The target was a DUF469 domain-containing protein from Gammaproteobacteria.

Target sequence: MAVQRNARQRKKMHLGEYQELGFLIKFSFAENTGIDQIDETVDRFIDEVIKPNGLALEANGYLNWEGLVCLEKLGKCDESHRQLVKTWLENNGLQNVQVSELFDIWWDYPAQV

Starting antibody Fv, with heavy (HC) and light (LC) chains each numbered sequentially: VH: EVQLVQSGAEVKKPGASVKVSCKASGYPFYHSGIHWVRQAPGQGLEWIGGIFLLSGEAFYRRKFQGRVTMTADTSTSTVYMELSSLRSEDTAVYYCARKGPRLLMAFAYWGQGTLVTVSS VL: DVQVTQSPSSLSASVGDRVTITCRSSQSLTSKGGTNYLSWYLHKPGKAPQLLIYEGSKRVSGVPDRFSGSGSGTDFTLTISSLQPEDFATYYCQQGKSPLPTFGQGTKVEIK

The predicted pose of the binder on its target:
Amino acid sequence: MAVQRNARQRKKMHLGEYQELGFLIKFSFAENTGIDQIDETVDRFIDEVIKPNGLALEANGYLNWEGLVCLEKLGKCDESHRQLVKTWLENNGLQNVQVSELFDIWWDYPAQV
Amino acid sequence: EVQLVQSGAEVKKPGASVKVSCKASGYPFYHSGIHWVRQAPGQGLEWIGGIFLLSGEAFYRRKFQGRVTMTADTSTSTVYMELSSLRSEDTAVYYCARKGPRLLMAFAYWGQGTLVTVSS
Amino acid sequence: DVQVTQSPSSLSASVGDRVTITCRSSQSLTSKGGTNYLSWYLHKPGKAPQLLIYEGSKRVSGVPDRFSGSGSGTDFTLTISSLQPEDFATYYCQQGKSPLPTFGQGTKVEIK
Repeated sequence: MAVQRNARQRKKMHLGEYQELGFLIKFSFAENTGIDQIDETVDRFIDEVIKPNGLALEANGYLNWEGLVCLEKLGKCDESHRQLVKTWLENNGLQNVQVSELFDIWWDYPAQV
Repeated sequence: EVQLVQSGAEVKKPGASVKVSCKASGYPFYHSGIHWVRQAPGQGLEWIGGIFLLSGEAFYRRKFQGRVTMTADTSTSTVYMELSSLRSEDTAVYYCARKGPRLLMAFAYWGQGTLVTVSS
Repeated sequence: DVQVTQSPSSLSASVGDRVTITCRSSQSLTSKGGTNYLSWYLHKPGKAPQLLIYEGSKRVSGVPDRFSGSGSGTDFTLTISSLQPEDFATYYCQQGKSPLPTFGQGTKVEIK
């Protein structure tokens, strides 16, 4: 007999309607990019792409950046979010742009970016 | 749910090295950056550096370059910070910390701290 | 490096008092889009630092509403509206605009 879960259990476990999908990103600045330009570009990424589209970002880097994109609120990123982020990074001078497939940010283990 | 568990206290002599571990759980390790912050007795918090887990790239504050090395073992979800050529002023509690995706560059998760004492 | 300086360095207060701590940055922590890269932490001896406020004014889930953050540009404030016994601690601001984070020197809030 299958175990049925109520909404509270699904919420606690991030299952069903409480599943969250996100994606990983990698990108690089040109070798001689100064810290002020890095800061400004990342600010613009957050202000022009992440926040206006209801996204959230955990990112770390200096010249080479790695991050996780998910929704600011409960929900699932989709292919339009992946393309929006990828296109912005490519159009704003960033190199080696990589955007992973969508994955469950709680339970999946993506093989690569 | 997210936990950072650090290795135990260390007592070292000047000139030695110390290696502190930080094991992450409750969240996939490889899409998180781990940073290190210390507090010497009577002093404030001081950021040392970080390691970016997808690339393995480490980044250090200039004061520590040449004496600090950060590494990661993704198979055990563990990060290490090694500080060499220890001096008495390196006596401090060393914390590992990480950011969260909805907290914009802030450190939401902290290890319990590791006391490193450097005395002759 | 971006420097952040807190004021005061210490203060004495009683339970129920309103406490205000300021953080001043050597350069603006506010993006052109209005995003504030300033966070506040509480730190007690023998415990890990605890994040209270991020983005200048946003309270972390579970942090009591007596804690509030405000400000923009180079000047930010943490306010505790009615100090409780568990609030006697050292408070730190931290800038996150640069890849090289820095912390203020701390403000020790002591029981009067």

All structures and effects described here were computed, not measured.

## Candidate 1: LC S31->Y/K97->Y

LC S31 hydrogen-bonded to target D47 and lay against D43, the salt-bridge partner of LC K97. Two tyrosines here were predicted to weaken binding severely. No reliable pose emerged, and neither substitution could be blamed alone, though added bulk and lost charge may both suit this acidic helix poorly.

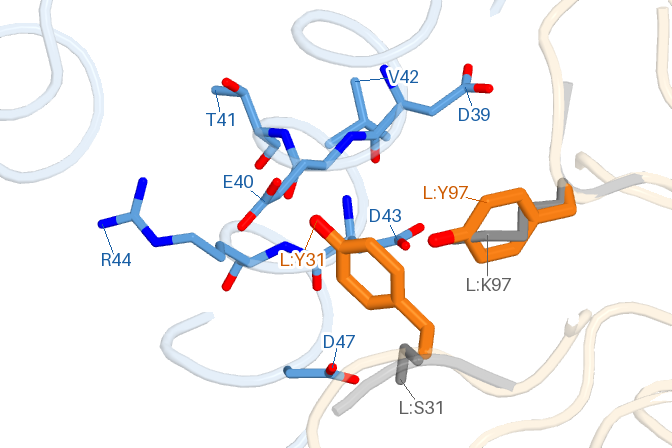
LC S31->Y/K97->Y overlaid on the earlier pose near target D43 and D47, with old side chains gray, new ones orange and target residues blue. Dashes in these pictures mark polar contacts in a single prediction; the text counts only contacts that most of the models share.

## Candidate 2: HC G33->R

HC G33 grazed target E58 and N60. Arginine was expected to reduce affinity sharply. The complex could not be modelled with confidence, perhaps because a long side chain had no room.

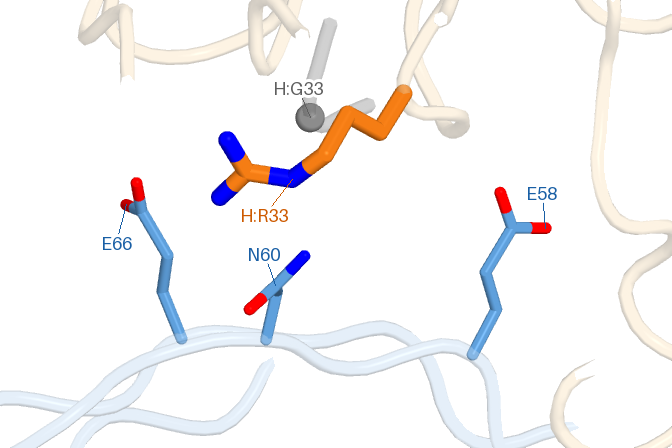
HC G33->R near target E58, N60 and E66.

## Candidate 3: HC P28->V/LC S98->K

HC P28 had only faint contact with target I105 and D108, as did LC S98 with target I35 and D39. The pair was predicted to be advantageous and became the running best. The valine rested on target D108 and Y109, while the lysine met D39 and formed a salt bridge with D36. Charge complementarity plausibly helped, but neither substitution was tested alone.

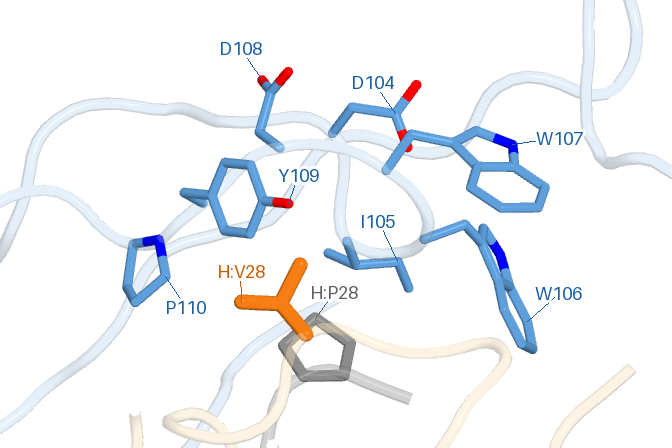
HC P28->V beside target I105, D108 and Y109.

## Candidate 4: HC R102->W

HC R102 formed a salt bridge with target E20 and hydrogen bonds to the backbone of L71 and E72. Tryptophan was predicted to be highly damaging. It merely brushed target A56, L57 and E58, suggesting that a neutral ring could not replace arginine's charge and spread of hydrogen-bond donors.

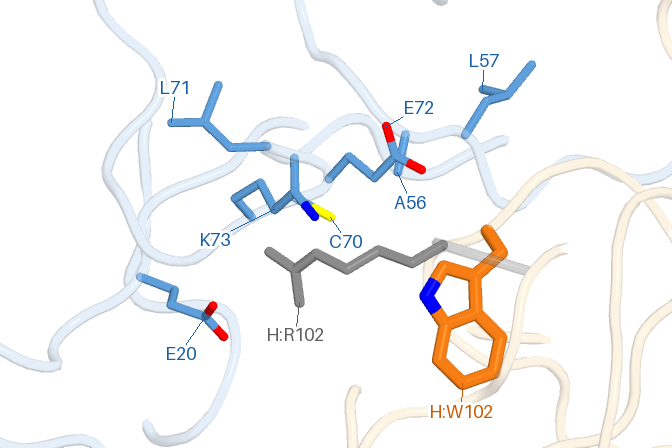
HC R102->W with target E20, L71 and E72.

## Candidate 5: HC S32->H

HC S32 hydrogen-bonded to target E58. Histidine was expected to enhance affinity and was carried forward. It kept that bond and added packing against the glutamate, apparently outweighing the loss of a salt bridge between HC R98 and the same residue.

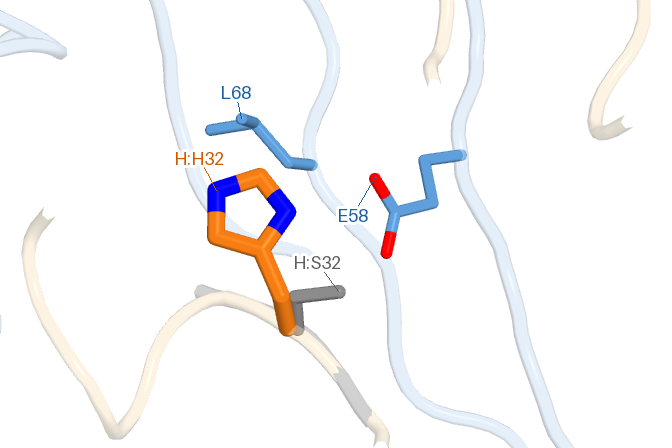
HC S32->H beside target E58 and L68.

## Candidate 6: HC F52->L

HC F52 lay across target N60, G61 and E66. Predicted to strengthen binding, leucine joined the running best. It contacted target N60, N64 and E66, while HC F59 reached target N60 and G61, and the HC G33 backbone bonded to target E58. Removing the rigid ring may have let these neighbours settle closer.

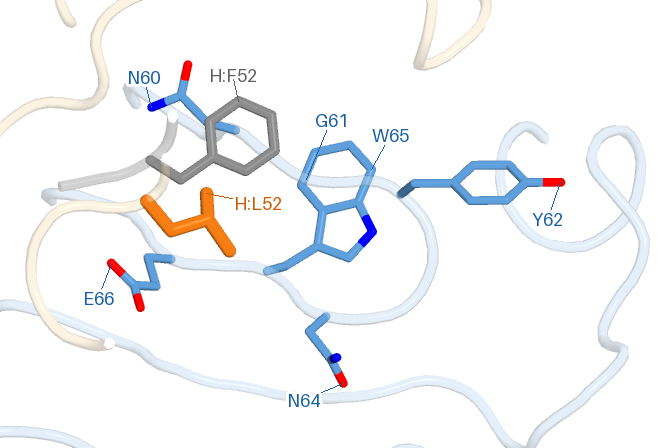
HC F52->L against target N60, N64 and E66.

## Candidate 7: HC M105->Y

HC M105 lightly touched target V42, I46, A59 and W65. Tyrosine was predicted to weaken binding and was dropped. It held no stable target contact, and the backbone bond from HC G33 disappeared. Flexible methionine probably fitted this hydrophobic patch more easily.

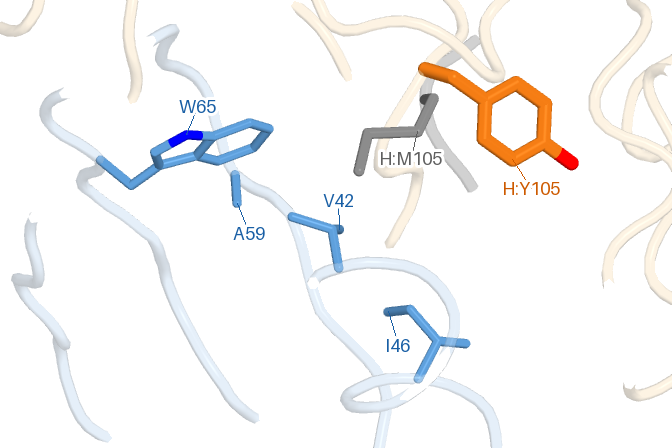
HC M105->Y near target V42, I46, A59 and W65.

## Candidate 8: HC V28->P/Y30->T/G100->N

HC V28 contacted target D108, HC Y30 bonded to that aspartate and leaned on target L24, and HC G100 skimmed target E58. Together, the substitutions were expected to enhance affinity, and all were kept.

The restored proline now nestled against target I105, W106, W107 and Y109, whereas the threonine and asparagine made little contact. HC H31 and the HC F29 backbone gained hydrogen bonds to the same target loop. The benefit may therefore have come from reseating HC CDR1 as a whole, with no single substitution shown to be responsible.

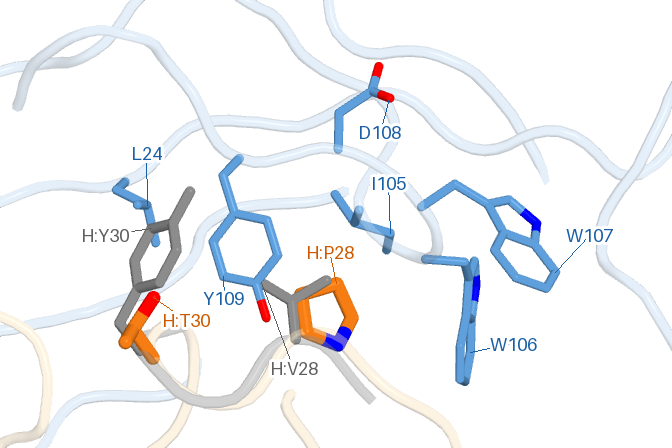
HC V28->P/Y30->T with target L24 and the I105 to Y109 loop.

## Candidate 9: HC Y27->W

HC Y27 scarcely reached target W106. Tryptophan was predicted to be tolerated without benefit, so the running best stood. The larger ring made equally marginal contact, which probably explains the lack of change.

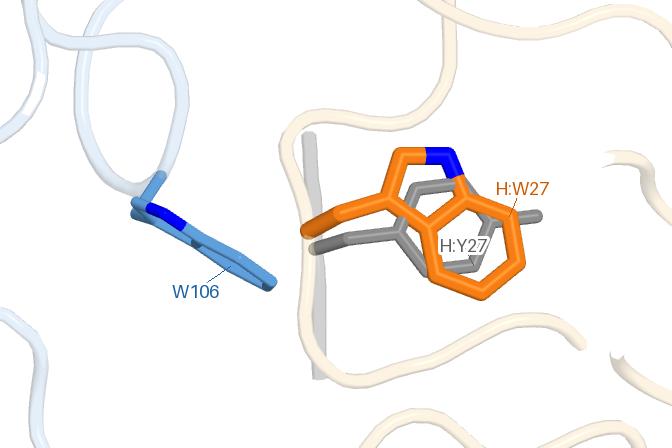
HC Y27->W near target W106.

## Candidate 10: HC F59->L

HC F59 covered target N60, G61 and Y62. With leucine, expected affinity hardly moved, and phenylalanine stayed. Leucine retained only the target G61 contact, so the ring's wider packing may have contributed little.

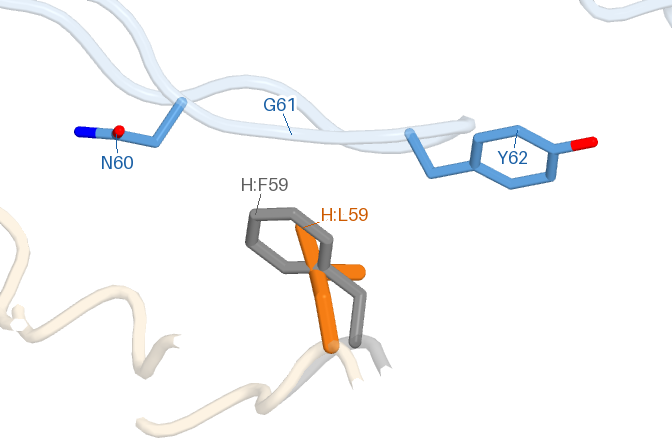
HC F59->L beside target N60, G61 and Y62.

## Candidate 11: LC L100->W

LC L100 sat just within reach of target I35. Tryptophan was predicted to be neutral and was not adopted. It pressed more fully against the isoleucine, and the contacts do not explain why this brought no gain.

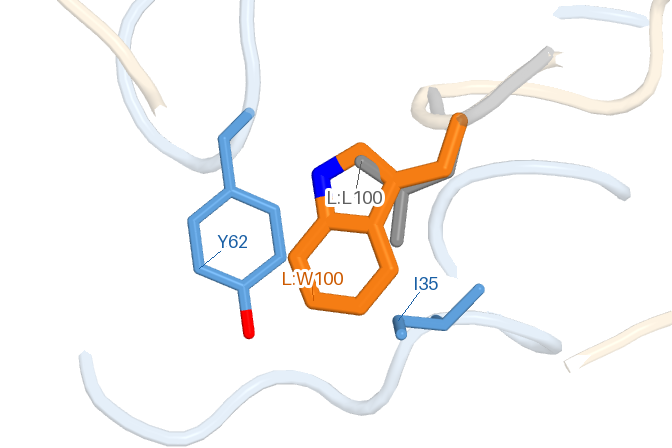
LC L100->W near target I35 and Y62.

## Candidate 12: HC G33->A/LC S31->N

The HC G33 backbone bonded to target E58, while LC S31 touched target D43 and bonded to D47. This pair was predicted to be tolerated, leaving the running best unchanged. Alanine instead contacted target N60, and asparagine bonded to D43. New contacts may have balanced lost ones, which included the salt bridge from LC K32 to target E40.

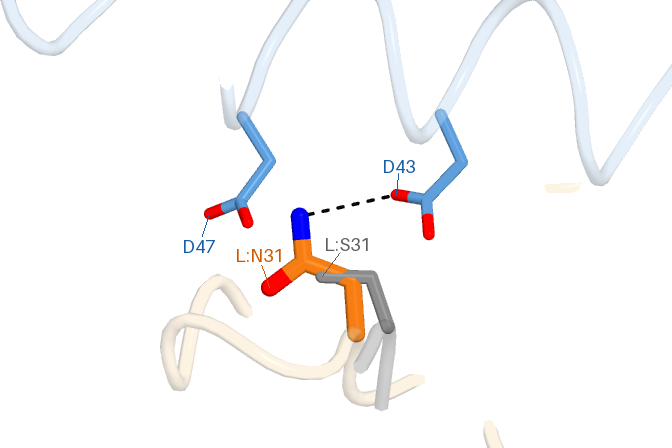
LC S31->N beside target D43 and D47.

## Candidate 13: HC L52->R

HC L52 rested on target N60, G61 and E66. Arginine left predicted binding about the same, so leucine remained. The longer side chain added contacts with target N64 and W65, including a hydrogen bond to the N64 backbone, but HC E57 lost its packing there. The site seemed to accept flexible side chains whether charged or not.

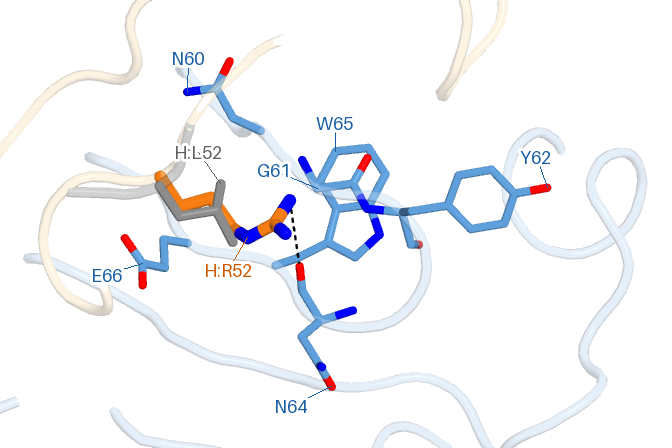
HC L52->R among target N60, N64, W65 and E66.

## Candidate 14: HC L52->V/R102->S

HC L52 contacted target N60, G61 and E66, and HC R102 held target E20, L71 and E72. Shortening both was expected to reduce affinity greatly. No dependable pose was obtained. Losing the arginine was a likely cause, given candidate 4, although valine may have contributed.

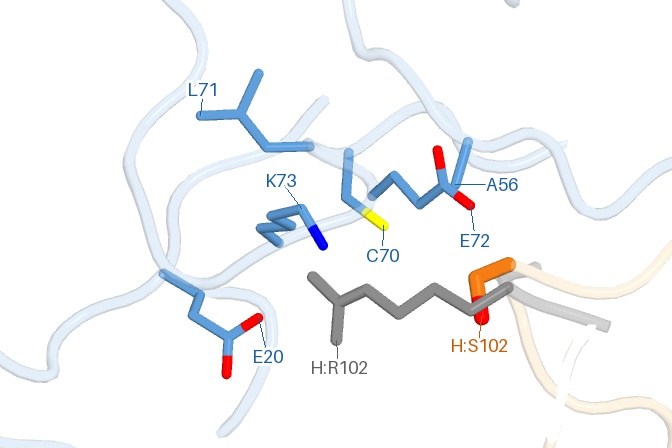
HC R102->S with target E20, L71 and E72.

## Candidate 15: LC S31->K

LC S31 lay against target D43 and bonded to D47. Lysine was predicted to neither strengthen nor weaken binding appreciably and was not retained. It formed salt bridges with target D39 and D43, possibly offset by the loss of the serine's bond and of the bridge from LC K32 to target E40.

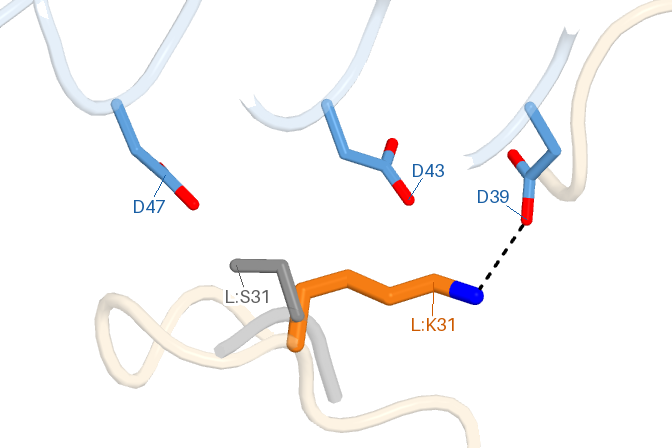
LC S31->K near target D39, D43 and D47.

## The resulting design

Candidate 8 was the overall best, predicted to bind far more strongly than the start. It carried HC Y30->T/S32->H/F52->L/G100->N and LC S98->K, with HC position 28 back at proline.

Final sequence: VH: EVQLVQSGAEVKKPGASVKVSCKASGYPFTHHGIHWVRQAPGQGLEWIGGILLLSGEAFYRRKFQGRVTMTADTSTSTVYMELSSLRSEDTAVYYCARKNPRLLMAFAYWGQGTLVTVSS VL: DVQVTQSPSSLSASVGDRVTITCRSSQSLTSKGGTNYLSWYLHKPGKAPQLLIYEGSKRVSGVPDRFSGSGSGTDFTLTISSLQPEDFATYYCQQGKKPLPTFGQGTKVEIK

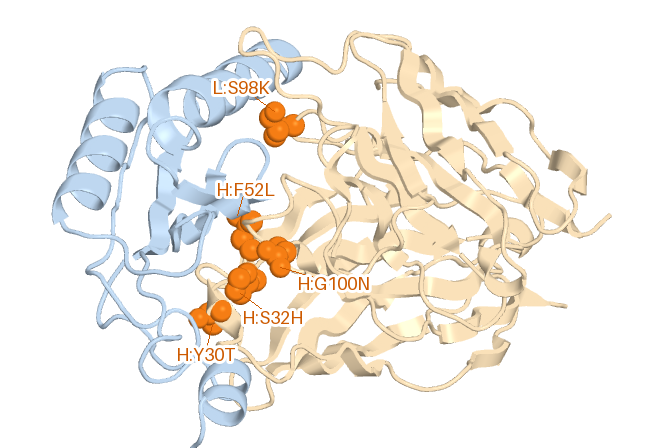
The whole final complex, with the target pale blue, the binder pale orange and side chains that differ from the start as orange spheres.

Against this target, the predictions favored arginine at HC 102 to engage target E20 and the L71 and E72 backbone. Along the target's strands, they favored histidine at HC 32 to both bond and pack with target E58, a tiny residue at HC 33, and leucine or arginine over phenylalanine at HC 52. In the best design, LC K32, K97 and K98 complemented the target's acidic helix, while HC P28 and H31 held the target loop around Y109, although their separate contributions were untested.

The predictions argued against replacing HC R102, a long side chain at HC 33, tyrosine at HC 105, and paired tyrosines at LC 31 and 97. Tryptophan at the lightly engaged HC 27 or LC 100 offered no expected gain.